Q: What is the target?

A: It is a plasmid stabilization system protein from Planctomycetota, possibly a single domain of it.

Q: The binder is an antibody Fv, numbered sequentially along each chain.

Target: MKIHIKKSARKELMKLPDNILIKTFKTILSLSDNPYPGGFDKVEGKDNQLRLWIDKNYRILYGINSNKDRLDIVAIRHKSEKIYK

Starting binder: VH: EVQLQESGPSLVKPSQTLSLTCSVTGDSITSQRRSWIRKFPGNKLEYMGYIDSSGGTKYHPSLKSRISITRDTSKNQHYLQLSSVTTEDTATYYCANNQGDYWGEGTLVTVSA VL: DIVLTQSPATLSVTPGDSVSLSCRASQSVLSFLHWYQQKSHESPRLLIKYADSLESGIPSRFSGSGSGTDFTLSINSVETEDFGMYFCQQAYYWPETFGGGTKLEIK

Predicted complex (target, then binder):
């Protein structure tokens, strides 16, 4: 599956602690092979927006395009951060 | 603090429907995926299924014809229904959150005539 | 379905011993492997997520390692409170599956 990282998500990646950054890239690669791993969740009221915990404090927000050939990385957020805006 | 608590009957007759409630306090049930897991005599664990934050469900293939997981967001509860039970459904039933760091206390359900 | 094989089935030790518990998957689950402890009359307690990530509040004598098909939970200097059942869980393929458990008991 092709990987597309949104510009805002790239900025968030650059701010992550080193150990979380490594886990995030490993998670993105695993999602490109299987976008529905056992811990994934679908966001209420939003189609094709999914989330997965990277560790106990960080989650990745992602989506699959309509053709199901592209993985879109939307955000990487600490659990204390607001999800929207 | 987050708490999960199972409730329902401890004894169910064969062929009946097993109905359990998971009550959640300290967190919204729509904040993450909610799961039902059971533990058989002999320490075998089975992941029965889940309801995700959007209300979508997924079930273990062996239970697919008999299981229903639903929720009531106004009561902050989710529910397990398992139809046509047999003695092989005797187990301790747990609800858990998506991360697996919070589990209910578990409720033993015995299926007996 | 992914079969997780835990060994040994029972491990008898004296407090202060260091031990390793094995979990082997029938095919690769990458690092999507979690470890739980369950003591008598208690619910499962999450120890380790994603093979090696220690949960908050879990003593540092617990650690996890492995990836793919072979995983290990290690307990450095077992304490009396550590006796009970230990389960691994894979969370990469549906349905998610658990191992048969290892009973850690006092010698």
């Amino acid at each position: 599956m092709k990987i597309h990282i949104k510009k805002s998500a790239r900025k968030e990646l650059m701010k992550l602690p080193d150990n979380i950054l490594i886990k995030t890239f490993k998670t993105i690669l695993s999602l490109s092979d299987n976008p529905y791993p056992g811990g994934f969740d679908k966001v209420e009221g939003k189609d094709n927006q999914l989330r997965l915990w990277i560790d106990k404090n960080y989650r990745i927000l992602y989506g699959i395009n309509s053709n199901k050939d592209r993985l879109d990385i939307v955000a990487i957020r600490h659990k204390s951060e607001k999800i929207y805006k | 603090e987050v708490q999960l608590q199972e409730s329902g009957p401890s004894l169910v007759k064969p062929s009946q429907t097993l109905s359990l409630t998971c009550s959640v306090t300290g967190d919204s049930i729509t904040s993450q995926r909610r799961s039902w897991i059971r533990k058989f005599p002999g320490n075998k664990l089975e992941y029965m299924g889940y309801i995700d934050s959007s209300g979508g469900t997924k079930y273990h293939p062996s239970l697919k014809s008999r299981i229903s997981i639903t929720r009531d967001t106004s009561k902050n509860q989710h529910y397990l229904q398992l139809s046509s039970v047999t003695t092989e459904d005797t187990a301790t039933y747990y609800c858990a959150n998506n991360q697996g760091d919070y589990w209910g206390e578990g409720t033993l359900v015995t299926v007996s005539a | 379905d992914i079969v997780l094989t835990q060994s040994p089935a029972t491990l008898s030790v004296t407090p202060g011993d260091s031990v390793s518990l094995s979990c082997r998957a029938s095919q690769s689950v990458l690092s999507f492997l979690h470890w739980y402890q369950q003591k008598s009359h208690e619910s499962p307690r999450l120890l380790i997520k994603y093979a090696d990530s220690l949960e908050s509040g879990i003593p540092s004598r617990f650690s996890g390692s492995g990836s793919g098909t072979d995983f290990t939970l290690s307990i450095n200097s077992v304490e009396t409170e550590d006796f009970g059942m230990y389960f691994c869980q894979q969370a990469y393929y549906w349905p998610e599956t658990f191992g048969g458990g290892t009973k850690l008991e006092i010698k």

Where is the site?

A: It centers on the target loop from Pro37 to Glu44, with a helix bearing Ser30 and the stretch from Arg51 to Lys56. Binder residues are marked heavy or light, and unmarked residues are the target's. All structures and binding effects here are computed, and none has been tested experimentally. Each mutant is built on and compared with the reference, the best design so far.

Q: I'm thinking about heavy Arg33→Gln with heavy Ser53→Trp. Worth it?

A: Probably not; binding is predicted to fall. In the reference, heavy Arg33 hydrogen-bonds to the backbone of Gly38 and Phe40, and heavy Ser53 to Asp41 and Arg51. Glutamine has less reach and tryptophan may crowd the loop, but the mutant cannot be placed reliably, so both explanations are inferences.

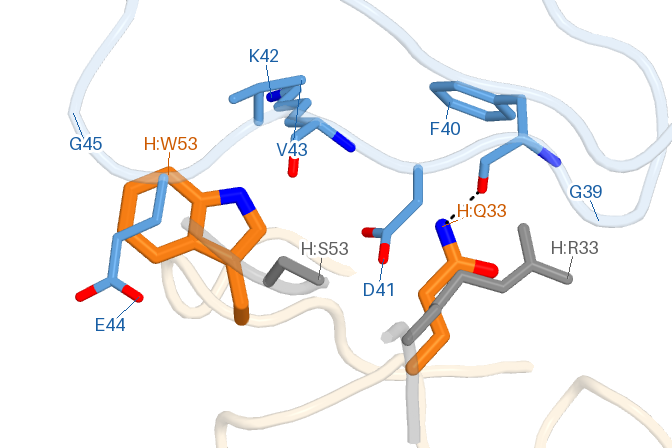
Heavy Arg33→Gln and Ser53→Trp by target Gly39 to Gly45, with old side chains gray, new ones orange and target residues blue. Each close-up shows one of several predicted models, with close polar atoms joined by dashes; only those that persist from model to model count as bonds in the text.

Q: In which direction do light Ala91→Tyr and light Tyr92→Lys push binding?

A: Sharply downward, in the prediction. Light Ala91 makes a backbone hydrogen bond with Gly38, and light Tyr92 rests against Asn34 and Pro37. The new contacts are uncertain, but such a close backbone approach may leave no room for a ring at light 91.

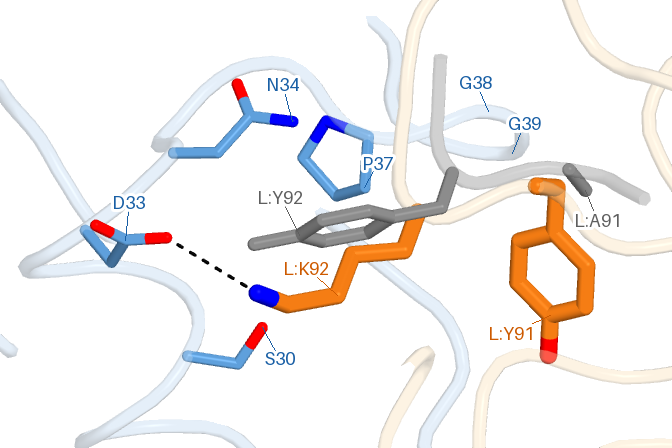
Light Ala91→Tyr and Tyr92→Lys near target Asn34, Pro37 and Gly38.

Q: Is the binder worse than the reference after heavy Arg33→Ser and light Glu55→Tyr?

A: No, it is predicted to bind about the same, and the reference stays. Heavy Ser33 hydrogen-bonds to Asp41, perhaps offsetting the arginine's lost bonds. Heavy Gln99 takes over a bond to Gly39 from heavy Asn98, while light Glu96 leaves Gly38. Light Glu55 only grazes Lys56, and its replacement finds no lasting contact.

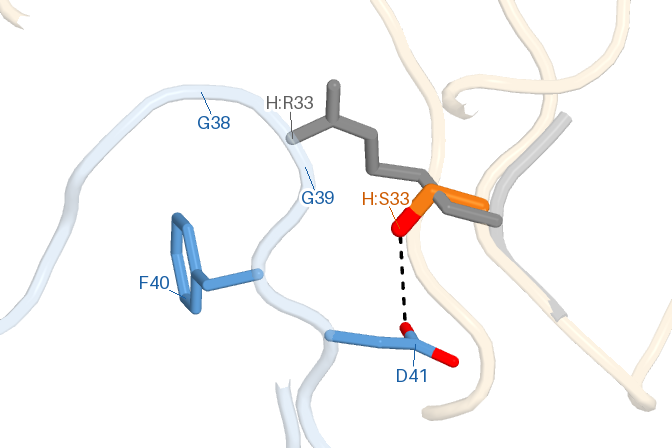
Heavy Arg33→Ser beside target Gly38 to Asp41.

Q: Is heavy Arg33→Leu with heavy Ser53→Trp worth making?

A: Probably not; a large loss is predicted. No dependable bound arrangement emerges. Leucine's side chain cannot hydrogen-bond to the loop as arginine or serine does, and tryptophan again replaces a small partner of Asp41. Either could be responsible.

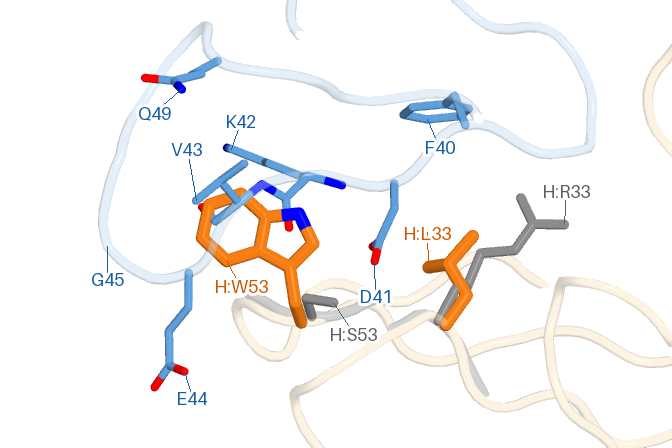
Heavy Arg33→Leu and Ser53→Trp overlaid on the reference pose, by target Phe40 to Gly45.

Q: Which way does binding go with heavy Ser53→Lys and heavy Ser54→Tyr?

A: Far downward, as modeled. These serines lie close along the loop, with heavy Ser54 pairing backbone to backbone with Lys42. The mutant's position is unresolved, but lysine may be too long for heavy 53, and it would bring positive charge near Arg51.

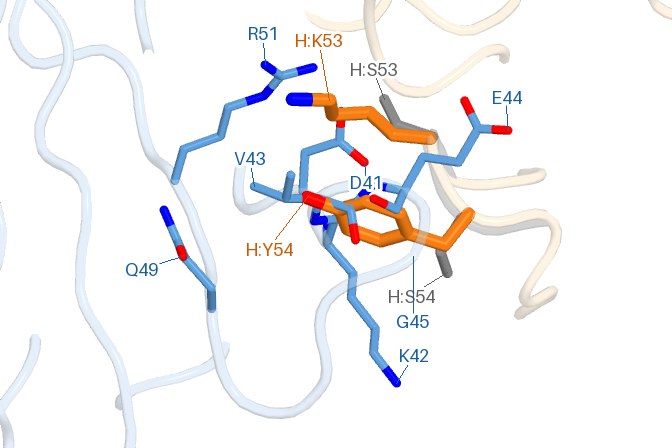
Heavy Ser53→Lys and Ser54→Tyr overlaid on the reference pose, near target Asp41, Lys42 and Arg51.

Q: Do heavy Ser31→Ala and heavy Tyr50→Asn make it a worse binder?

A: Yes, weaker binding is predicted. The old contacts hardly explain it: heavy Ser31 bonds to Arg51 through its backbone, which alanine also has, and heavy Tyr50 only brushes Phe40. There is no trustworthy pose from which to read new ones.

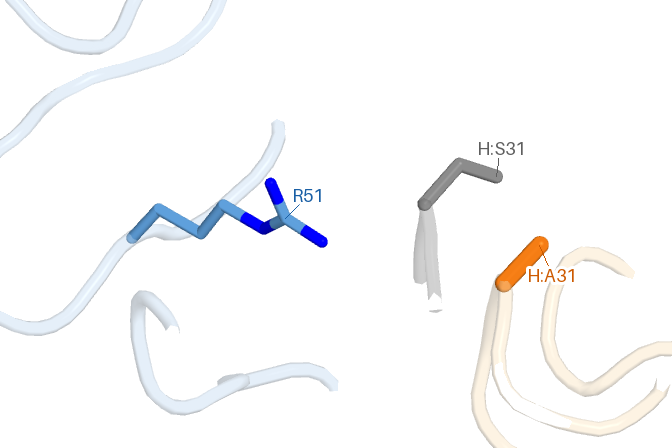
Heavy Ser31→Ala next to target Arg51.

Q: What about heavy Ser53→Gln with heavy Ser54→Tyr? Worth it?

A: Probably not; binding is expected to fall steeply. The fit against Asp41 and Lys42 gives way to an uncertain placement. Neutral glutamine fares much as lysine does, which suggests a problem of size, though the tyrosine common to both mutants could be the cause.

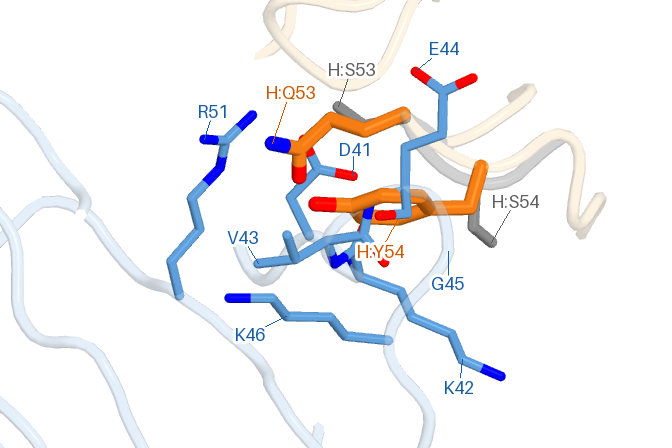
Heavy Ser53→Gln and Ser54→Tyr overlaid on the reference pose, along target Asp41 to Lys46.

Q: Where do light Phe32→Val and light Ala91→Asn push binding?

A: Strongly downward, by prediction. The ring of light Phe32 lies against Ser30, Pro37 and Leu52, a patch valine is probably too short to span. Asparagine may also disturb the backbone bond to Gly38, but the modeled complex is too uncertain to say.

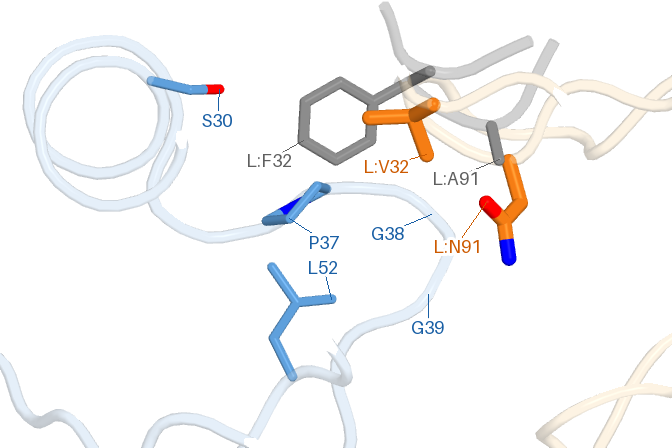
Light Phe32→Val and Ala91→Asn near target Ser30, Pro37, Gly38 and Leu52.

Q: Is it a worse binder after heavy Asp52→Tyr and heavy Ser54→Ile?

A: No, it is predicted to bind far better, and this mutant becomes the reference. Heavy Asp52 sits near Asp41, another negative charge; tyrosine removes that pairing and lies against Phe40, Asp41 and Lys42. Heavy Ile54 keeps the backbone bond to Lys42 and extends its packing to Val43, while light Glu96 gains a bond to Gly39. Less repulsion and more buried surface plausibly both help, though their shares are unknown.

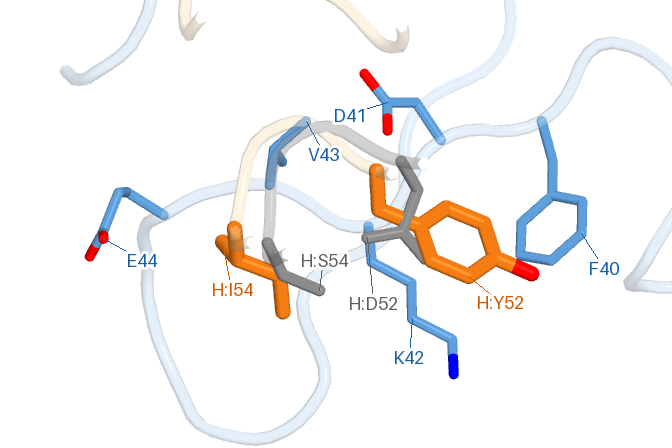
Heavy Asp52→Tyr and Ser54→Ile along target Phe40 to Glu44.

Q: Would light Phe32→Met with light Ser56→Asp be worthwhile?

A: Not for binding; little change is expected, so neither is kept. Light Asp56 adds a salt bridge to an existing contact with Lys56. Methionine, however, loses Pro37 and Leu52 and only skims Ser30, and light Glu96 loses its bond to Gly39. The effects may cancel.

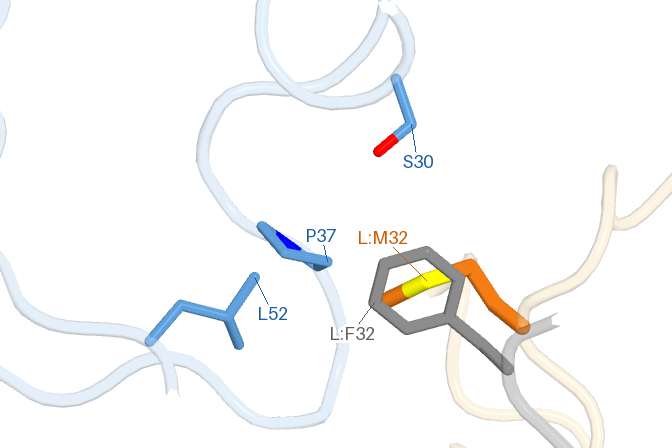
Light Phe32→Met by target Ser30, Pro37 and Leu52.

Q: In which direction do heavy Tyr50→Lys and heavy Ile54→Arg move binding?

A: Downward, by a large predicted margin. Heavy Ile54 covers Lys42 to Glu44, and the mutant has no clear pose. Two added positive charges may be unwelcome near Lys42, and arginine may pack less snugly than isoleucine.

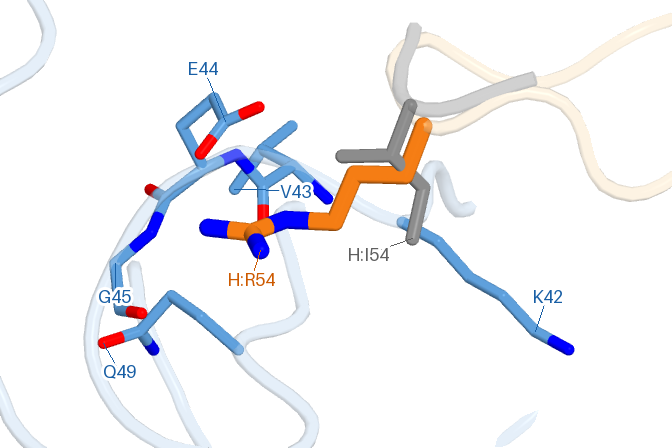
Heavy Ile54→Arg overlaid on the reference pose, by target Lys42, Val43 and Glu44.

Q: Is binding worse with heavy Ser53→Ala and light Phe32→Val?

A: Yes, much worse in the prediction. Alanine lacks the hydroxyl that bonds to Asp41, and valine lacks the ring that covers Pro37 and Leu52. The new contacts cannot be read reliably, and the loss cannot be assigned to either edit alone.

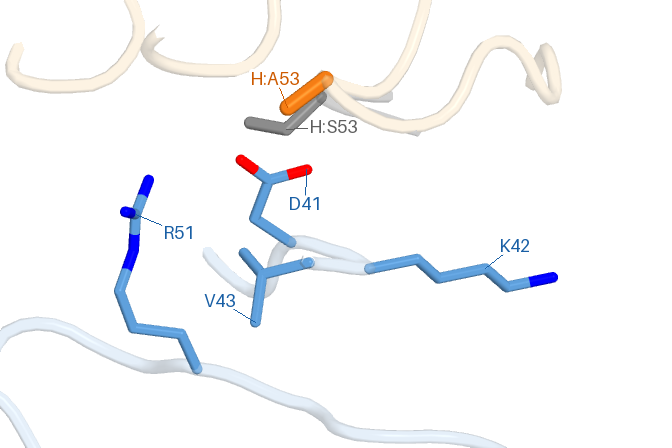
Heavy Ser53→Ala overlaid on the reference pose, near target Asp41 to Val43 and Arg51.

Q: I'm considering heavy Tyr50→Ile with light Tyr92→Thr. Worth it?

A: Probably not; predicted binding drops. Light Thr92 keeps the backbone bond to Asn34 and adds one to Gly38, and light Ala91 adds one to Gly39. But the ring's packing against Asn34 and Pro37 disappears, as does the faint touch of heavy 50 on Phe40. The extra bonds apparently do not make up for the two rings.

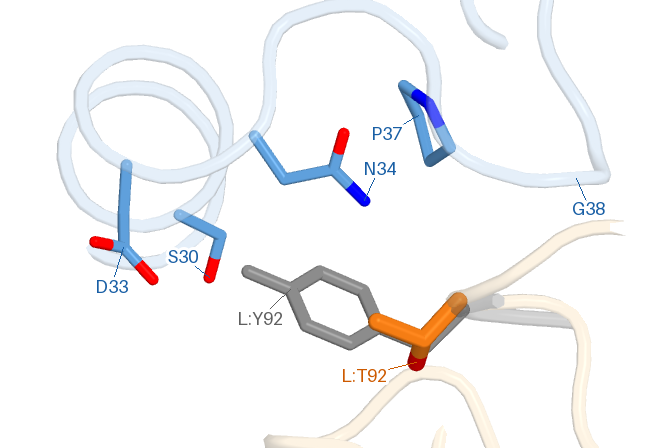
Light Tyr92→Thr beside target Asn34, Pro37 and Gly38.

Q: Which way do heavy Gly56→Asp and heavy Gln99→Tyr push binding?

A: Upward, as modeled, and both enter the reference. Heavy Asp56 forms a salt bridge with Lys42, where glycine has no stable contact. Heavy Tyr99 keeps the contact with Trp53 and the bond to the Lys56 backbone, and also lies across Asp55 and Lys56. Together these seem to outweigh losing the bond from light Glu96 to Gly39.

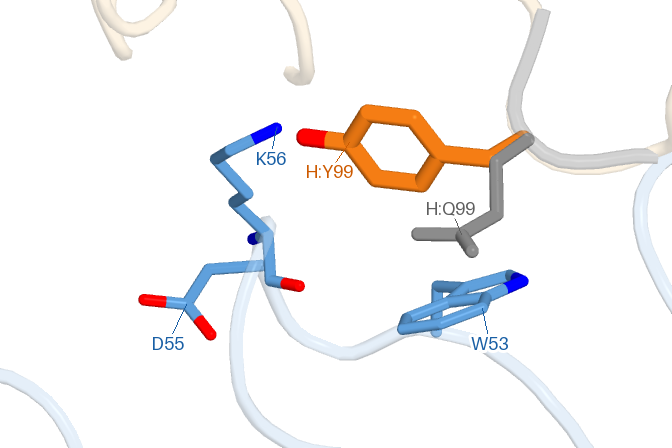
Heavy Gln99→Tyr by target Trp53, Asp55 and Lys56.

Q: Is the binder worse after heavy Ile54→Asp and heavy Tyr99→Gln?

A: Yes, it is expected to bind less well. Aspartate gives up Val43 and Glu44, perhaps repelled by the latter, and heavy Ser53 and heavy Asp56 lose packing too. Glutamine surrenders the ring's contacts with Asp55 and Lys56. Gains elsewhere, including a salt bridge from light Asp52 to Lys23, appear insufficient.

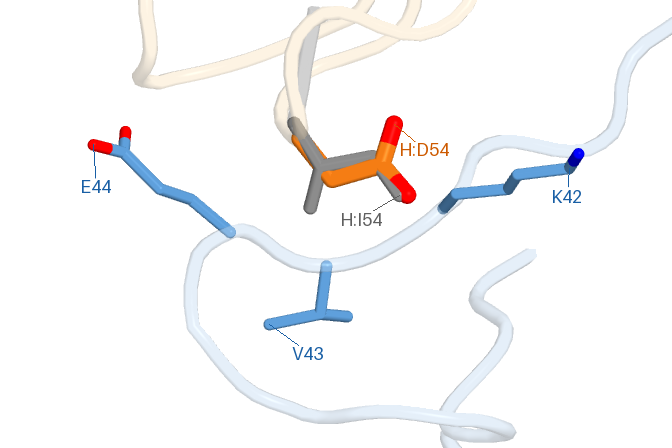
Heavy Ile54→Asp next to target Lys42, Val43 and Glu44.

Q: Are heavy Tyr99→Thr and light Ala91→Ser worth a try?

A: Probably not; a decline is predicted. Threonine retains only Trp53. Light Ser91 adds a backbone bond to Gly39, and light Tyr50 and light Lys49 pick up Asp55 and Lys56. However, light Leu30 and light Phe32 leave Ser30, and the latter also leaves Pro37, so lost packing may be the cost.

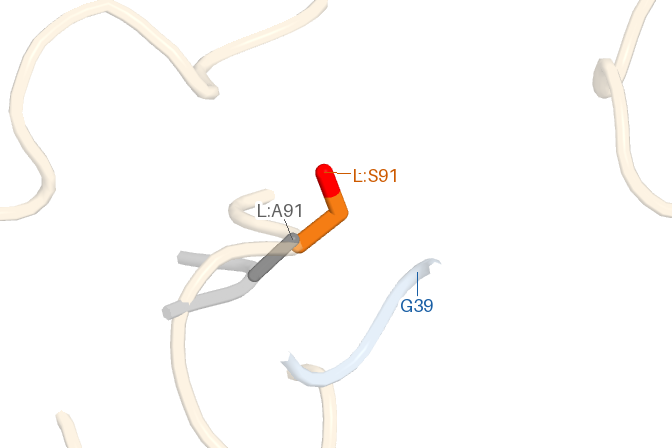
Light Ala91→Ser beside target Gly39.

Q: In which direction do light Phe32→Tyr and light Trp94→Leu push binding?

A: Upward, by prediction, making this the reference. Light Tyr32 preserves the ring's contacts with Ser30, Pro37 and Leu52 and adds a hydrogen bond to Ser30. Light Leu94 settles against Gly38, whereas tryptophan has no consistent contact. Either or both may supply the gain.

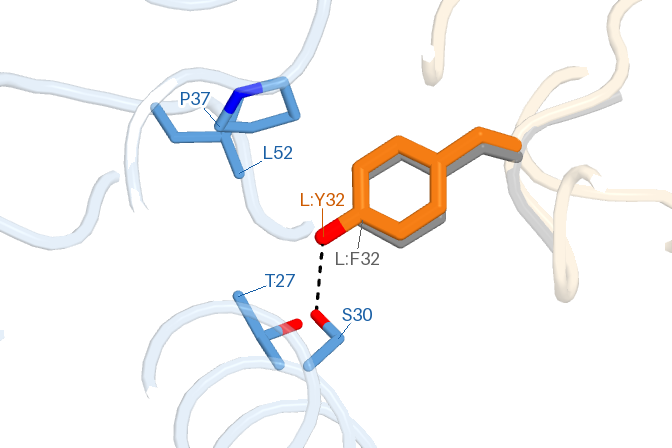
Light Phe32→Tyr among target Thr27, Ser30, Pro37 and Leu52.

Q: Which design is best overall?

A: That mutant, predicted to bind far better than the start. It carries heavy Asp52→Tyr, Ser54→Ile, Gly56→Asp and Gln99→Tyr, plus light Phe32→Tyr and Trp94→Leu.

Its sequence: VH: EVQLQESGPSLVKPSQTLSLTCSVTGDSITSQRRSWIRKFPGNKLEYMGYIYSIGDTKYHPSLKSRISITRDTSKNQHYLQLSSVTTEDTATYYCANNYGDYWGEGTLVTVSA VL: DIVLTQSPATLSVTPGDSVSLSCRASQSVLSYLHWYQQKSHESPRLLIKYADSLESGIPSRFSGSGSGTDFTLSINSVETEDFGMYFCQQAYYLPETFGGGTKLEIK

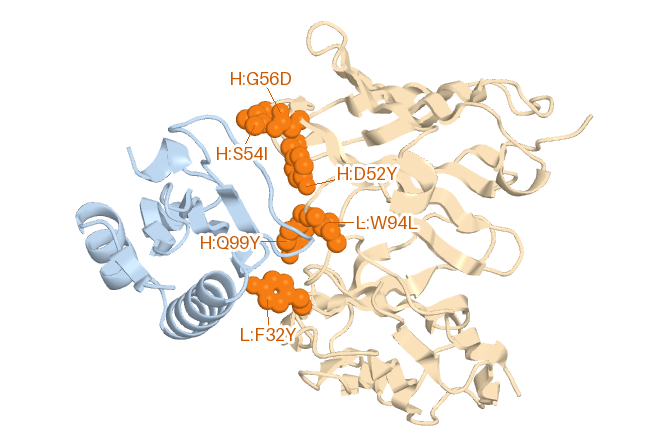
The final complex, with the target pale blue, the binder pale orange and side chains changed from the start as orange spheres.

Q: What does this target want from a binder?

A: The predictions favor close hydrogen bonding to the loop from Gly38 to Lys42, through small residues at heavy 53 (serine) and light 91 (alanine) and through arginine at heavy 33, where serine also seems tolerated.

Around that core they favor broad packing: tyrosine at heavy 52 over Phe40 to Lys42, at heavy 99 over Trp53 and Lys56, at light 32 by Ser30 and Pro37, and at light 92 by Asn34. Aliphatic side chains suit heavy 54 and light 94, and aspartate at heavy 56 complements Lys42.

They disfavor acids at heavy 52 or 54, bulk at heavy 53 or light 91, valine at light 32, and replacing heavy Tyr50, though its contacts do not show why. Because the edits come in pairs, each single-position preference remains an inference.